# Side-chain changes in a nanobody modelled against a DUF3848 protein

The target was a DUF3848 domain-containing protein from Agathobacter rectalis, possibly a single domain of it: MDENVIEIKKQVRKVIELLEQRIILEPNRPILKTLYDRYMKAEEIISSNEDISKIMISGGCRAYLDAFSDYMNPLLGEMDKAEKMLSNLKK

The starting binder was a nanobody (VHH): QVQLQESGGGLVQAGGSLRLSCKASGINSGFIRATWYRQAPGKERELVALIRDPDQSATVDSVKGRFTISRDNVQNTVYLEMNNLKPEDTAVYYCNAFLEGVDRRYWGQGTQVTVSS

Structure prediction before any mutation:
Amino acid sequence: MDENVIEIKKQVRKVIELLEQRIILEPNRPILKTLYDRYMKAEEIISSNEDISKIMISGGCRAYLDAFSDYMNPLLGEMDKAEKMLSNLKK
Amino acid sequence: QVQLQESGGGLVQAGGSLRLSCKASGINSGFIRATWYRQAPGKERELVALIRDPDQSATVDSVKGRFTISRDNVQNTVYLEMNNLKPEDTAVYYCNAFLEGVDRRYWGQGTQVTVSS
Repeated sequence: MDENVIEIKKQVRKVIELLEQRIILEPNRPILKTLYDRYMKAEEIISSNEDISKIMISGGCRAYLDAFSDYMNPLLGEMDKAEKMLSNLKK
Repeated sequence: QVQLQESGGGLVQAGGSLRLSCKASGINSGFIRATWYRQAPGKERELVALIRDPDQSATVDSVKGRFTISRDNVQNTVYLEMNNLKPEDTAVYYCNAFLEGVDRRYWGQGTQVTVSS
């Protein structure tokens, strides 16, 4: 597995963990469920060696900020890292 | 070999109850994080409930108060207790789990739940 693919897989899993923590605290926020489903699908795609162009996590930070105002939340930072890693892989 | 196997699905009348089980085999460690998903025909897979260590859990609004997720780490099993079932709960239910120590995520093959009116 490509070194960059290993790293984005780790980053995606980190985002999933933070989303799970947030969903436990705020189970009634549809945007958290949407982001969680996107990241779960992303991990599936990476783990199955599917075409990474099918990963649909881009725009998640914007979607988060449309629904929340906690700009310093660690979840937002980790999503930003994942989106940047994906952009670099797609070239 | 590590496997997740769902069981406990079936046909039930509206208002009835079922308990789904998701058993992990091929390991001795317990579940760290587990999730139940469901997928109805022609629809996207959707989150239903999740549980994580230490014993924190959540359910989505559509099943709040009716479904309960729990686990038994001695038996390596996660449960979804489903009460007051409705026809809209009809779906294939999938369990997903992340197991500490093996650093891998696993899916079961699913169990069918059909709720008749």

The site was largely helical. It combined the target's acidic Glu17, Glu20, Glu43 and Glu44 with basic Arg13 and the hydrophobic surfaces of Ile23, Ile24, Tyr36 and Met40. The nanobody met it with framework residues and all three complementarity-determining regions (CDRs). Numbering is sequential along each chain and follows no antibody scheme.

All structures and binding outcomes were predicted by computer, and none was measured. Each trial altered the working design, the best one up to that point, and was compared with it.

## Trial 1: histidine in place of Arg33, lysine in place of Leu50

Binder Arg33, in CDR1, formed a salt bridge with target Glu20, and Leu50, in CDR2, lay against target Ile23 and Ile24. Histidine and lysine in their places reduced predicted binding and were discarded. No reliable pose emerged. A lost salt bridge or a charge on a hydrophobic patch could each have been responsible.

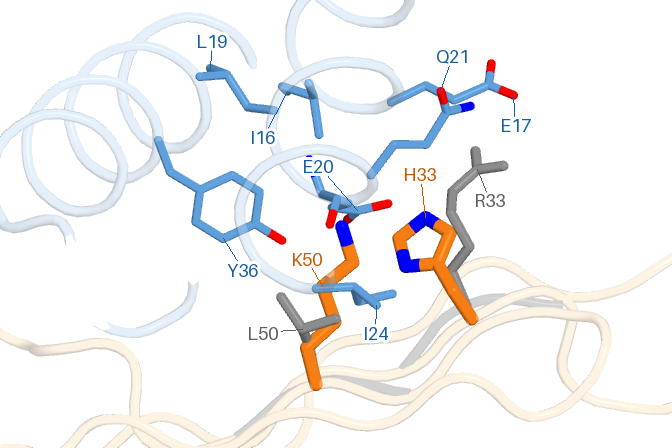
Lysine in place of Leu50 and histidine in place of Arg33, overlaid on the earlier pose, with old side chains gray, new ones orange and target residues, including Glu20 and Ile24, blue. Each close-up shows one of several predicted models, with close polar atoms joined by dashes; the description keeps to bonds found in a majority of the models.

## Trial 2: aspartate in place of Leu50

The binder leucine touching target Ile23 and Ile24 was next changed alone, to aspartate. Predicted binding was greatly reduced, and leucine stayed. The variant could not be placed with confidence, but a carboxylate probably suited neither the two isoleucines nor the nearby target Glu20.

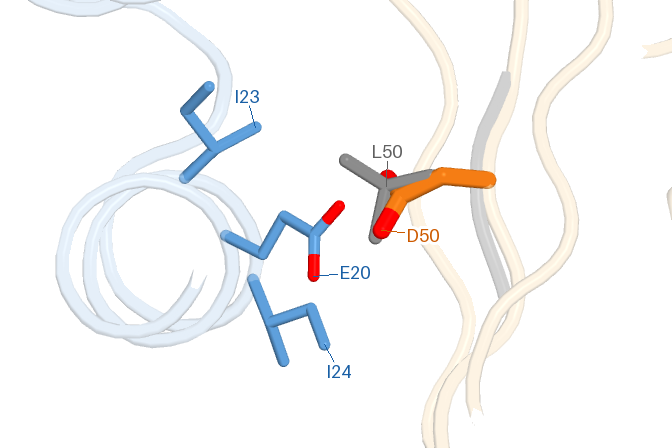
Aspartate in place of Leu50, overlaid on the earlier pose beside target Glu20, Ile23 and Ile24.

## Trial 3: isoleucine in place of Arg52, glutamate in place of Asp53

In CDR2, Arg52 rested against target Gln21 and Ile24, while Asp53 had no lasting contact. The pair of changes improved predicted binding and entered the working design. Ile52 packed against target Glu20 as well as Gln21 and Ile24, whereas Glu53 found no steady partner. A compact hydrophobic side chain plausibly fitted the helix better, although the trial did not separate the changes.

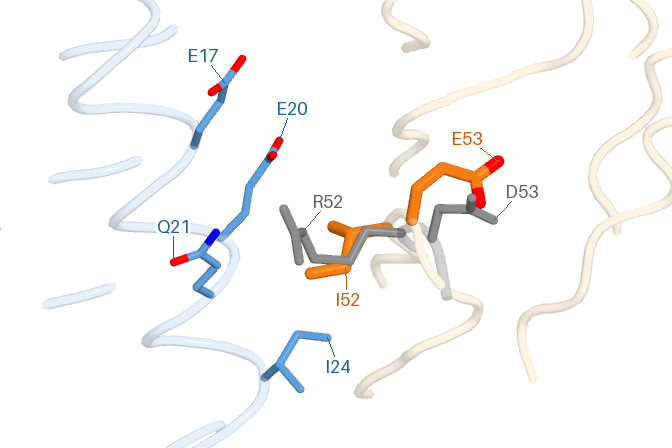
Isoleucine in place of Arg52 and glutamate in place of Asp53, with target Glu17, Glu20, Gln21 and Ile24.

## Trial 4: lysine in place of Thr35

Thr35, in CDR1, sat against target Tyr36. With lysine there, predicted binding was sharply reduced, so threonine was retained. No dependable pose was obtained. A long, charged side chain may have been hard to accommodate where a small one had met the aromatic ring.

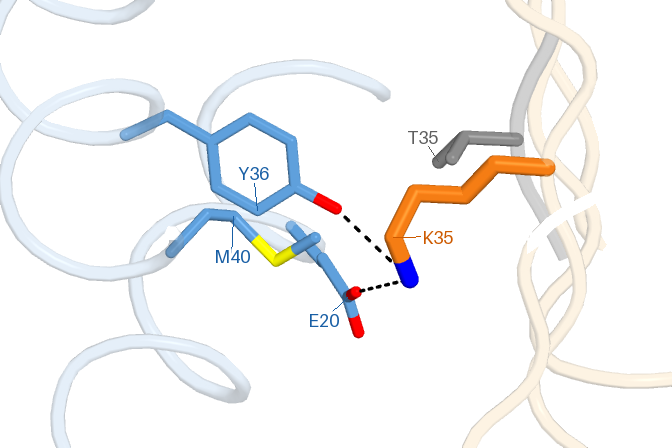
Lysine in place of Thr35, with target Glu20, Tyr36 and Met40.

## Trial 5: valine in place of Thr59, tryptophan in place of Phe98

Thr59, in CDR2, grazed target Pro27, and Phe98, in CDR3, leaned on target Arg13. Predicted binding was essentially unchanged, and neither change was kept. Val59 remained marginal, while Trp98 reached target Glu17 as well as Arg13. Further contacts appeared, including binder Asn96 against target Met40, but the added packing brought no evident benefit.

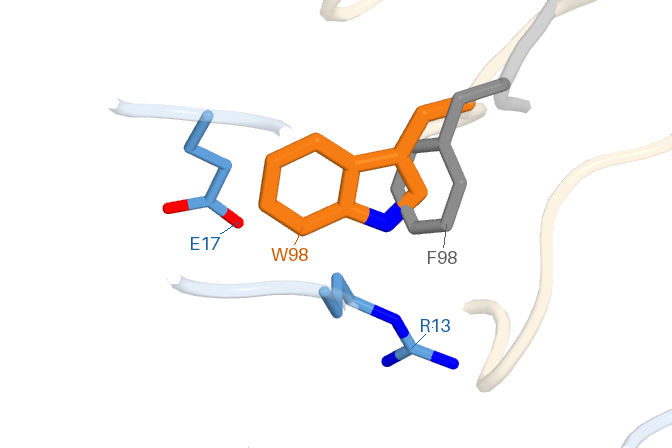
Tryptophan in place of Phe98, with target Arg13 and Glu17.

## Trial 6: threonine in place of both Arg33 and Asn96

Binder Arg33 touched target Glu17 and paired with Glu20, while Asn96, in CDR3, only brushed target Met40. A large reduction in predicted binding followed, and both threonines were dropped. Without a trustworthy pose, the cause remained open. The missing salt bridge may have contributed, as may a poor fit of branched threonine at either position.

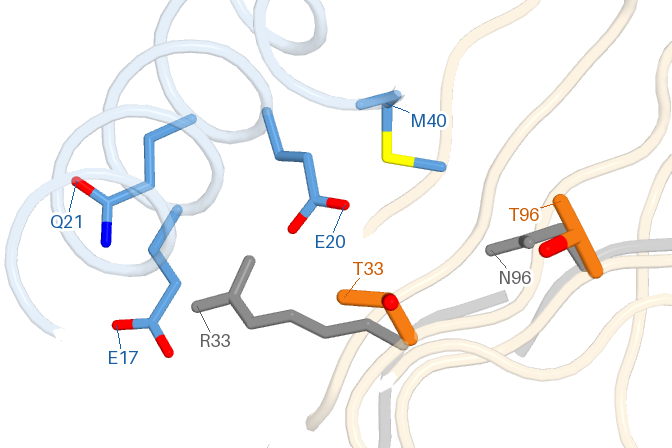
Threonine in place of Arg33 and Asn96, overlaid on the earlier pose near target Glu17, Glu20 and Met40.

## Trial 7: proline in place of Ser57

Ser57, in CDR2, made only glancing contact with target Ile24. Proline greatly reduced predicted binding and was rejected. The pose was uncertain, and so slight a contact could hardly explain the loss. Proline restricts the backbone and removes an amide hydrogen, so it may have distorted CDR2.

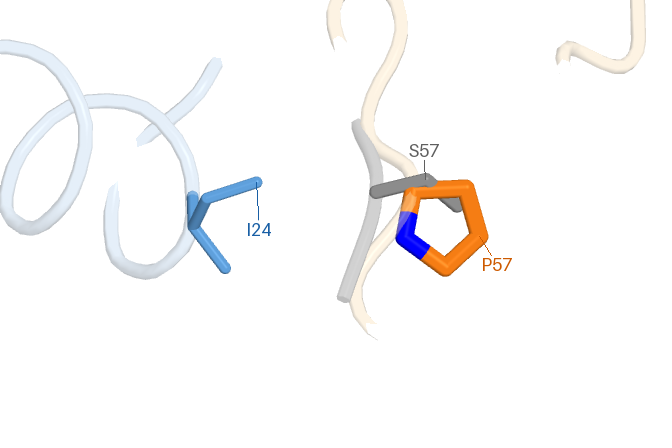
Proline in place of Ser57, overlaid on the earlier pose beside target Ile24.

## Trial 8: serine in place of both Arg33 and Asp103

Both binder residues formed salt bridges, Arg33 with target Glu20 and Asp103, in CDR3, with target Arg13. The serines left predicted binding about the same and were not adopted. Ser33 hydrogen-bonded to target Glu20, Ser103 made a backbone hydrogen bond with target Arg13, and binder Leu50 gained packing against Glu20. These contacts may have compensated, since neither salt bridge appeared indispensable.

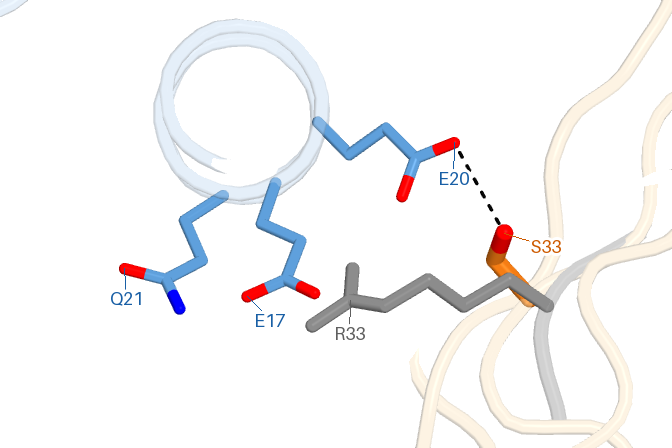
Serine in place of Arg33, with target Glu17, Glu20 and Gln21.

## Trial 9: arginine in place of Ile52, glutamate in place of Pro54

Binder Ile52 covered target Glu20, Gln21 and Ile24, while nearby Pro54 had no steady contact. Predicted binding was much reduced, and the working design stood. Arg52 scarcely reached target Gln21, and Glu54 found no partner. The pose shifted, breaking the salt bridge from framework Arg45 to target Glu44 and parting binder Leu50 from target Ile23. Loss of the isoleucine's packing was a likely cause, though Glu54 may have shared in it.

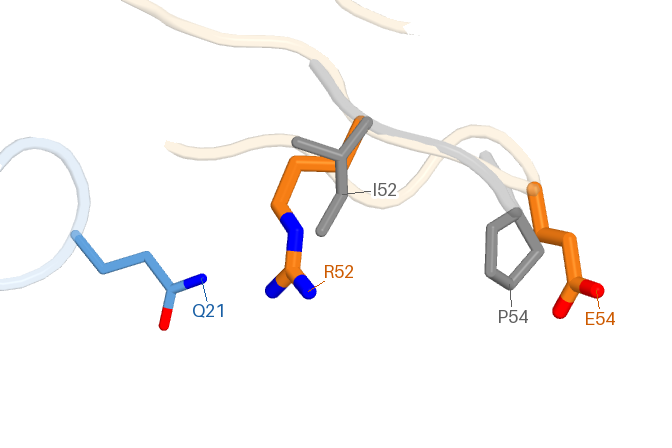
Arginine in place of Ile52 and glutamate in place of Pro54 near target Gln21, with the old binder overlaid on the new pose.

## Trial 10: tyrosine in place of Phe98, serine in place of Asp103

These CDR3 residues both engaged target Arg13, Phe98 through packing and Asp103 through a salt bridge. There was no appreciable difference in predicted binding, and the changes were set aside. Tyr98 preserved the packing, while Ser103 lost steady contact, again suggesting that this salt bridge contributed little.

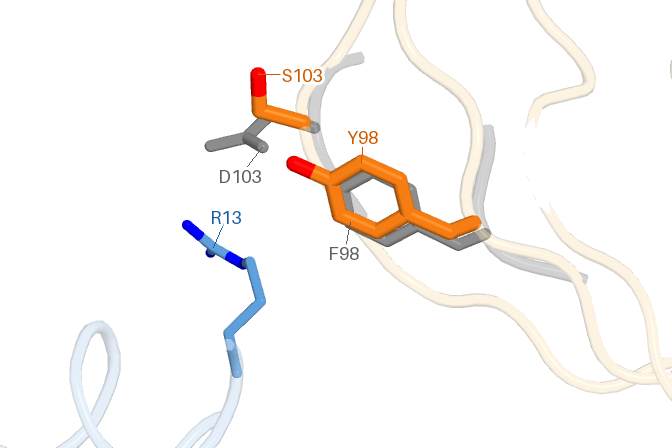
Tyrosine in place of Phe98 and serine in place of Asp103, with target Arg13.

## Trial 11: threonine in place of Asn28, asparagine in place of Gly30

Neither Asn28 nor Gly30 of the binder's CDR1 consistently touched the target. Predicted binding stayed roughly level, and the original residues remained. The replacements made no steady contact either, which probably explained the indifference, although framework Leu47 lost its packing against target Tyr36.

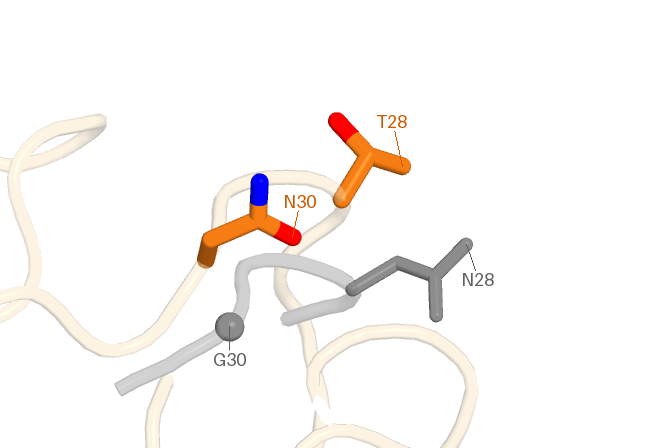
Threonine in place of binder Asn28 and asparagine in place of Gly30, with no target residue near enough to draw.

## Trial 12: arginine in place of Phe98

Binder Phe98, which lay against target Arg13, was changed alone to arginine. Predicted binding improved, and Arg98 joined the working design. It packed against target Glu17 and formed a salt bridge with it. Binder Arg33 also gained a hydrogen bond to that glutamate's backbone, and binder Tyr37 and Asn96 settled against target Tyr36 and Met40, respectively. The same secondary contacts had accompanied Trp98 without benefit, making the new charge pair the likelier explanation.

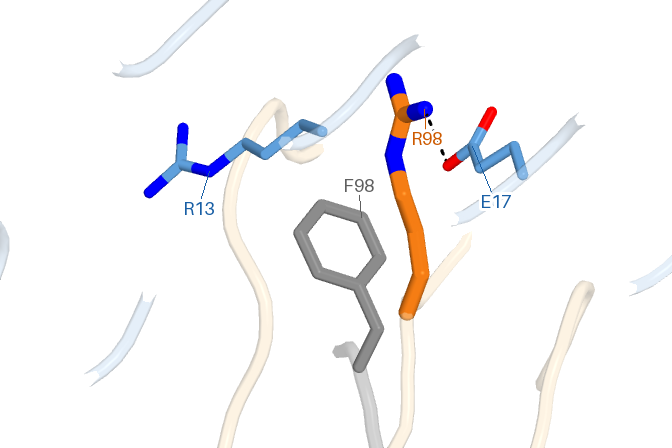
Arginine in place of Phe98, with target Arg13 and Glu17.

## Trial 13: asparagine in place of Ile52

Binder Ile52 now contacted target Gln21 and Ile24. Asparagine, similar in size but polar, reduced predicted binding severely and was not kept. It only skimmed Gln21, and the binder moved, losing the hydrogen bond from Thr35 to target Tyr36 and the salt bridge from Arg45 to target Glu44. This single change suggested that hydrophobic packing at position 52 helped hold the whole pose.

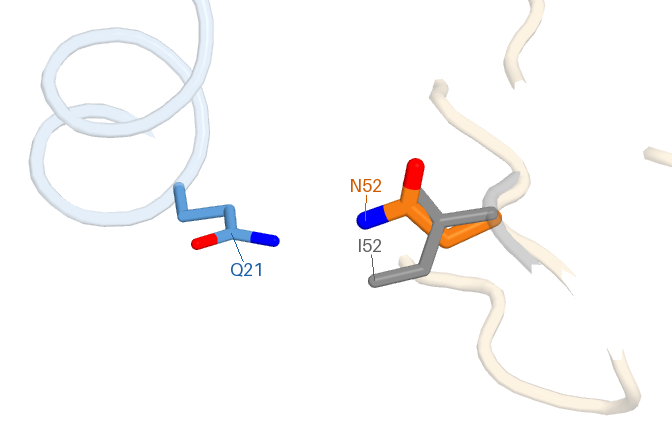
Asparagine in place of Ile52 near target Gln21, with the old binder overlaid on the new pose.

## Trial 14: glycine in place of Asn96, leucine in place of Arg105

In CDR3, Asn96 touched target Met40, while Arg105 lay along target Ile16 and paired with Glu20. Predicted binding was reduced, so neither change went forward. Gly96 had no stable contact, and Leu105 packed against target Met40 and Glu43. Binder Arg98 switched its salt bridge from target Glu17 to Glu43. Weaker charge pairing, lost packing or a more flexible backbone could each have mattered.

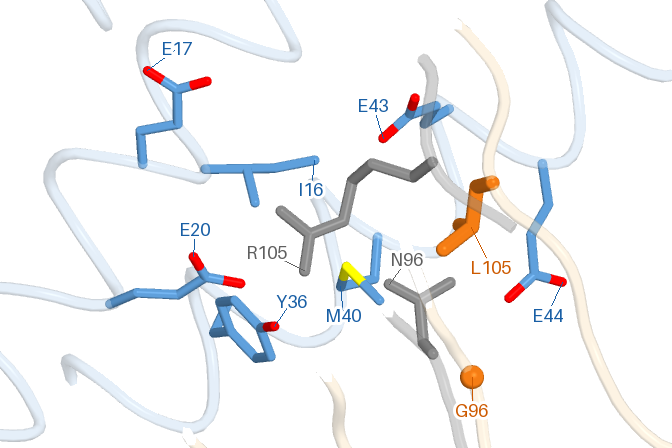
Leucine in place of Arg105 and glycine in place of Asn96, with target residues including Ile16, Glu20, Met40 and Glu43.

## Trial 15: aspartate in place of Pro54, glutamate in place of Val102

Pro54 in CDR2 and Val102 in CDR3 both lacked steady target contacts. Together the changes improved predicted binding, and both were carried forward. Asp54 remained unengaged, but Glu102 made a backbone hydrogen bond with target Arg13. Binder Arg104 gained contact with target Ser47, and Arg105 gained packing and a backbone hydrogen bond with target Glu43. CDR3 may have become better seated, though neither change could be credited alone.

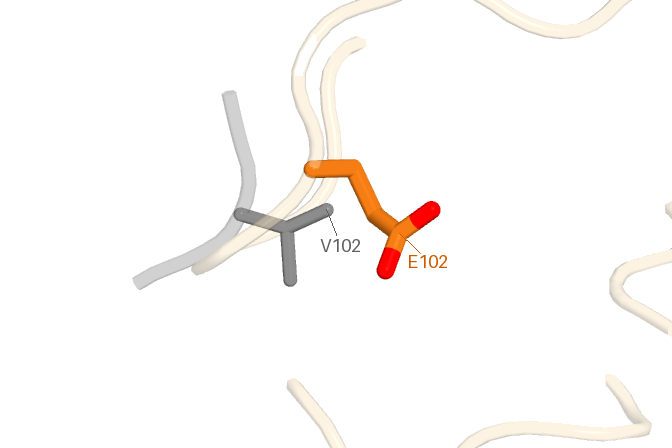
Glutamate in place of Val102, with no target residue near enough to draw.

## Trial 16: tryptophan in place of Arg33, leucine in place of Thr59

Binder Arg33 paired with target Glu20 and met Glu17 through packing and a hydrogen bond to its backbone, while Thr59 grazed target Pro27. The changes strongly reduced predicted binding and were discarded. Trp33 touched target Glu17 and Gln21 and hydrogen-bonded to Glu20, while Leu59 just reached target Ile24. Binder Leu47 and Ile52 lost packing against target Tyr36 and Glu20, respectively. Because serine had been tolerated at position 33, the ring's bulk seemed a likelier cause than lost charge, though Leu59 could not be excluded.

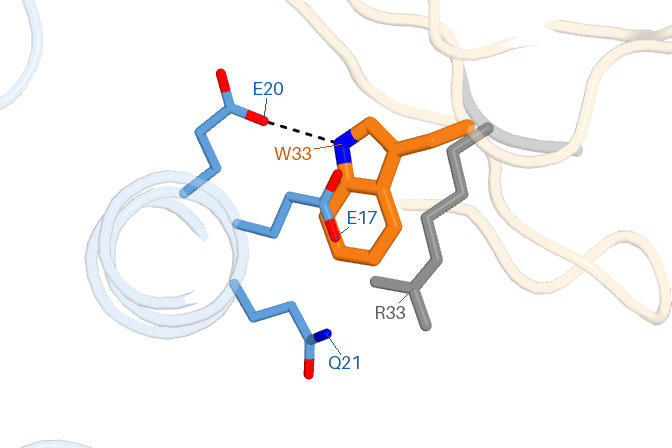
Tryptophan in place of Arg33 near target Glu17, Glu20 and Gln21, with the old binder overlaid on the new pose.

## The final design and the preferences of the site

The best design came from trial 15: QVQLQESGGGLVQAGGSLRLSCKASGINSGFIRATWYRQAPGKERELVALIIEDDQSATVDSVKGRFTISRDNVQNTVYLEMNNLKPEDTAVYYCNARLEGEDRRYWGQGTQVTVSS

It carried isoleucine in place of Arg52, glutamate in place of Asp53, aspartate in place of Pro54, arginine in place of Phe98 and glutamate in place of Val102. Predicted binding was greatly improved over the start, and the interface was modelled with confidence.

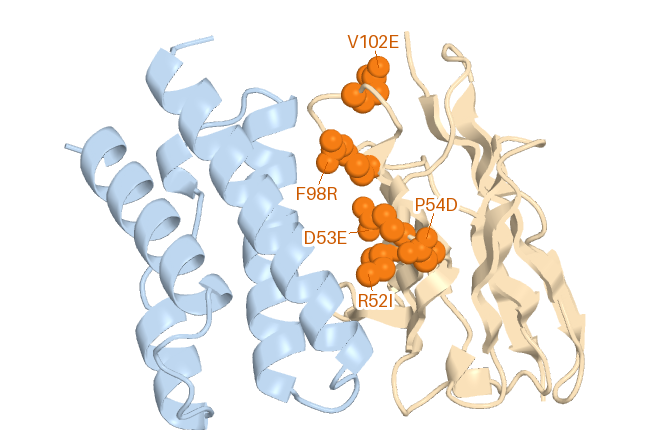
The final complex, with the target pale blue, the binder pale orange and side chains differing from the start as orange spheres.

The predictions favored a binder that met the target's hydrophobic patch with aliphatic side chains and its glutamates with arginines. Binder Leu50 and Ile52 covered the region of target Ile23 and Ile24. Arg98 paired with target Glu17, outperforming phenylalanine where other aromatic residues had not, while Arg33 and Arg105 paired with target Glu20. Small, polar Thr35 suited target Tyr36. Framework Tyr37, Arg45, Leu47 and Trp107 extended the interface but were never varied. Acidic residues at binder positions 54 and 102 were favored as a pair, and the salt bridge from position 103 appeared dispensable.

The clearest changes to avoid, according to the predictions, were aspartate at binder position 50, asparagine at 52, lysine at 35 and proline at 57. Paired changes argued less firmly against lysine at 50, arginine at 52 and replacing Asn96 or Arg105. At position 33, they favored keeping arginine, or using a serine still able to bond to target Glu20, over histidine, threonine or tryptophan.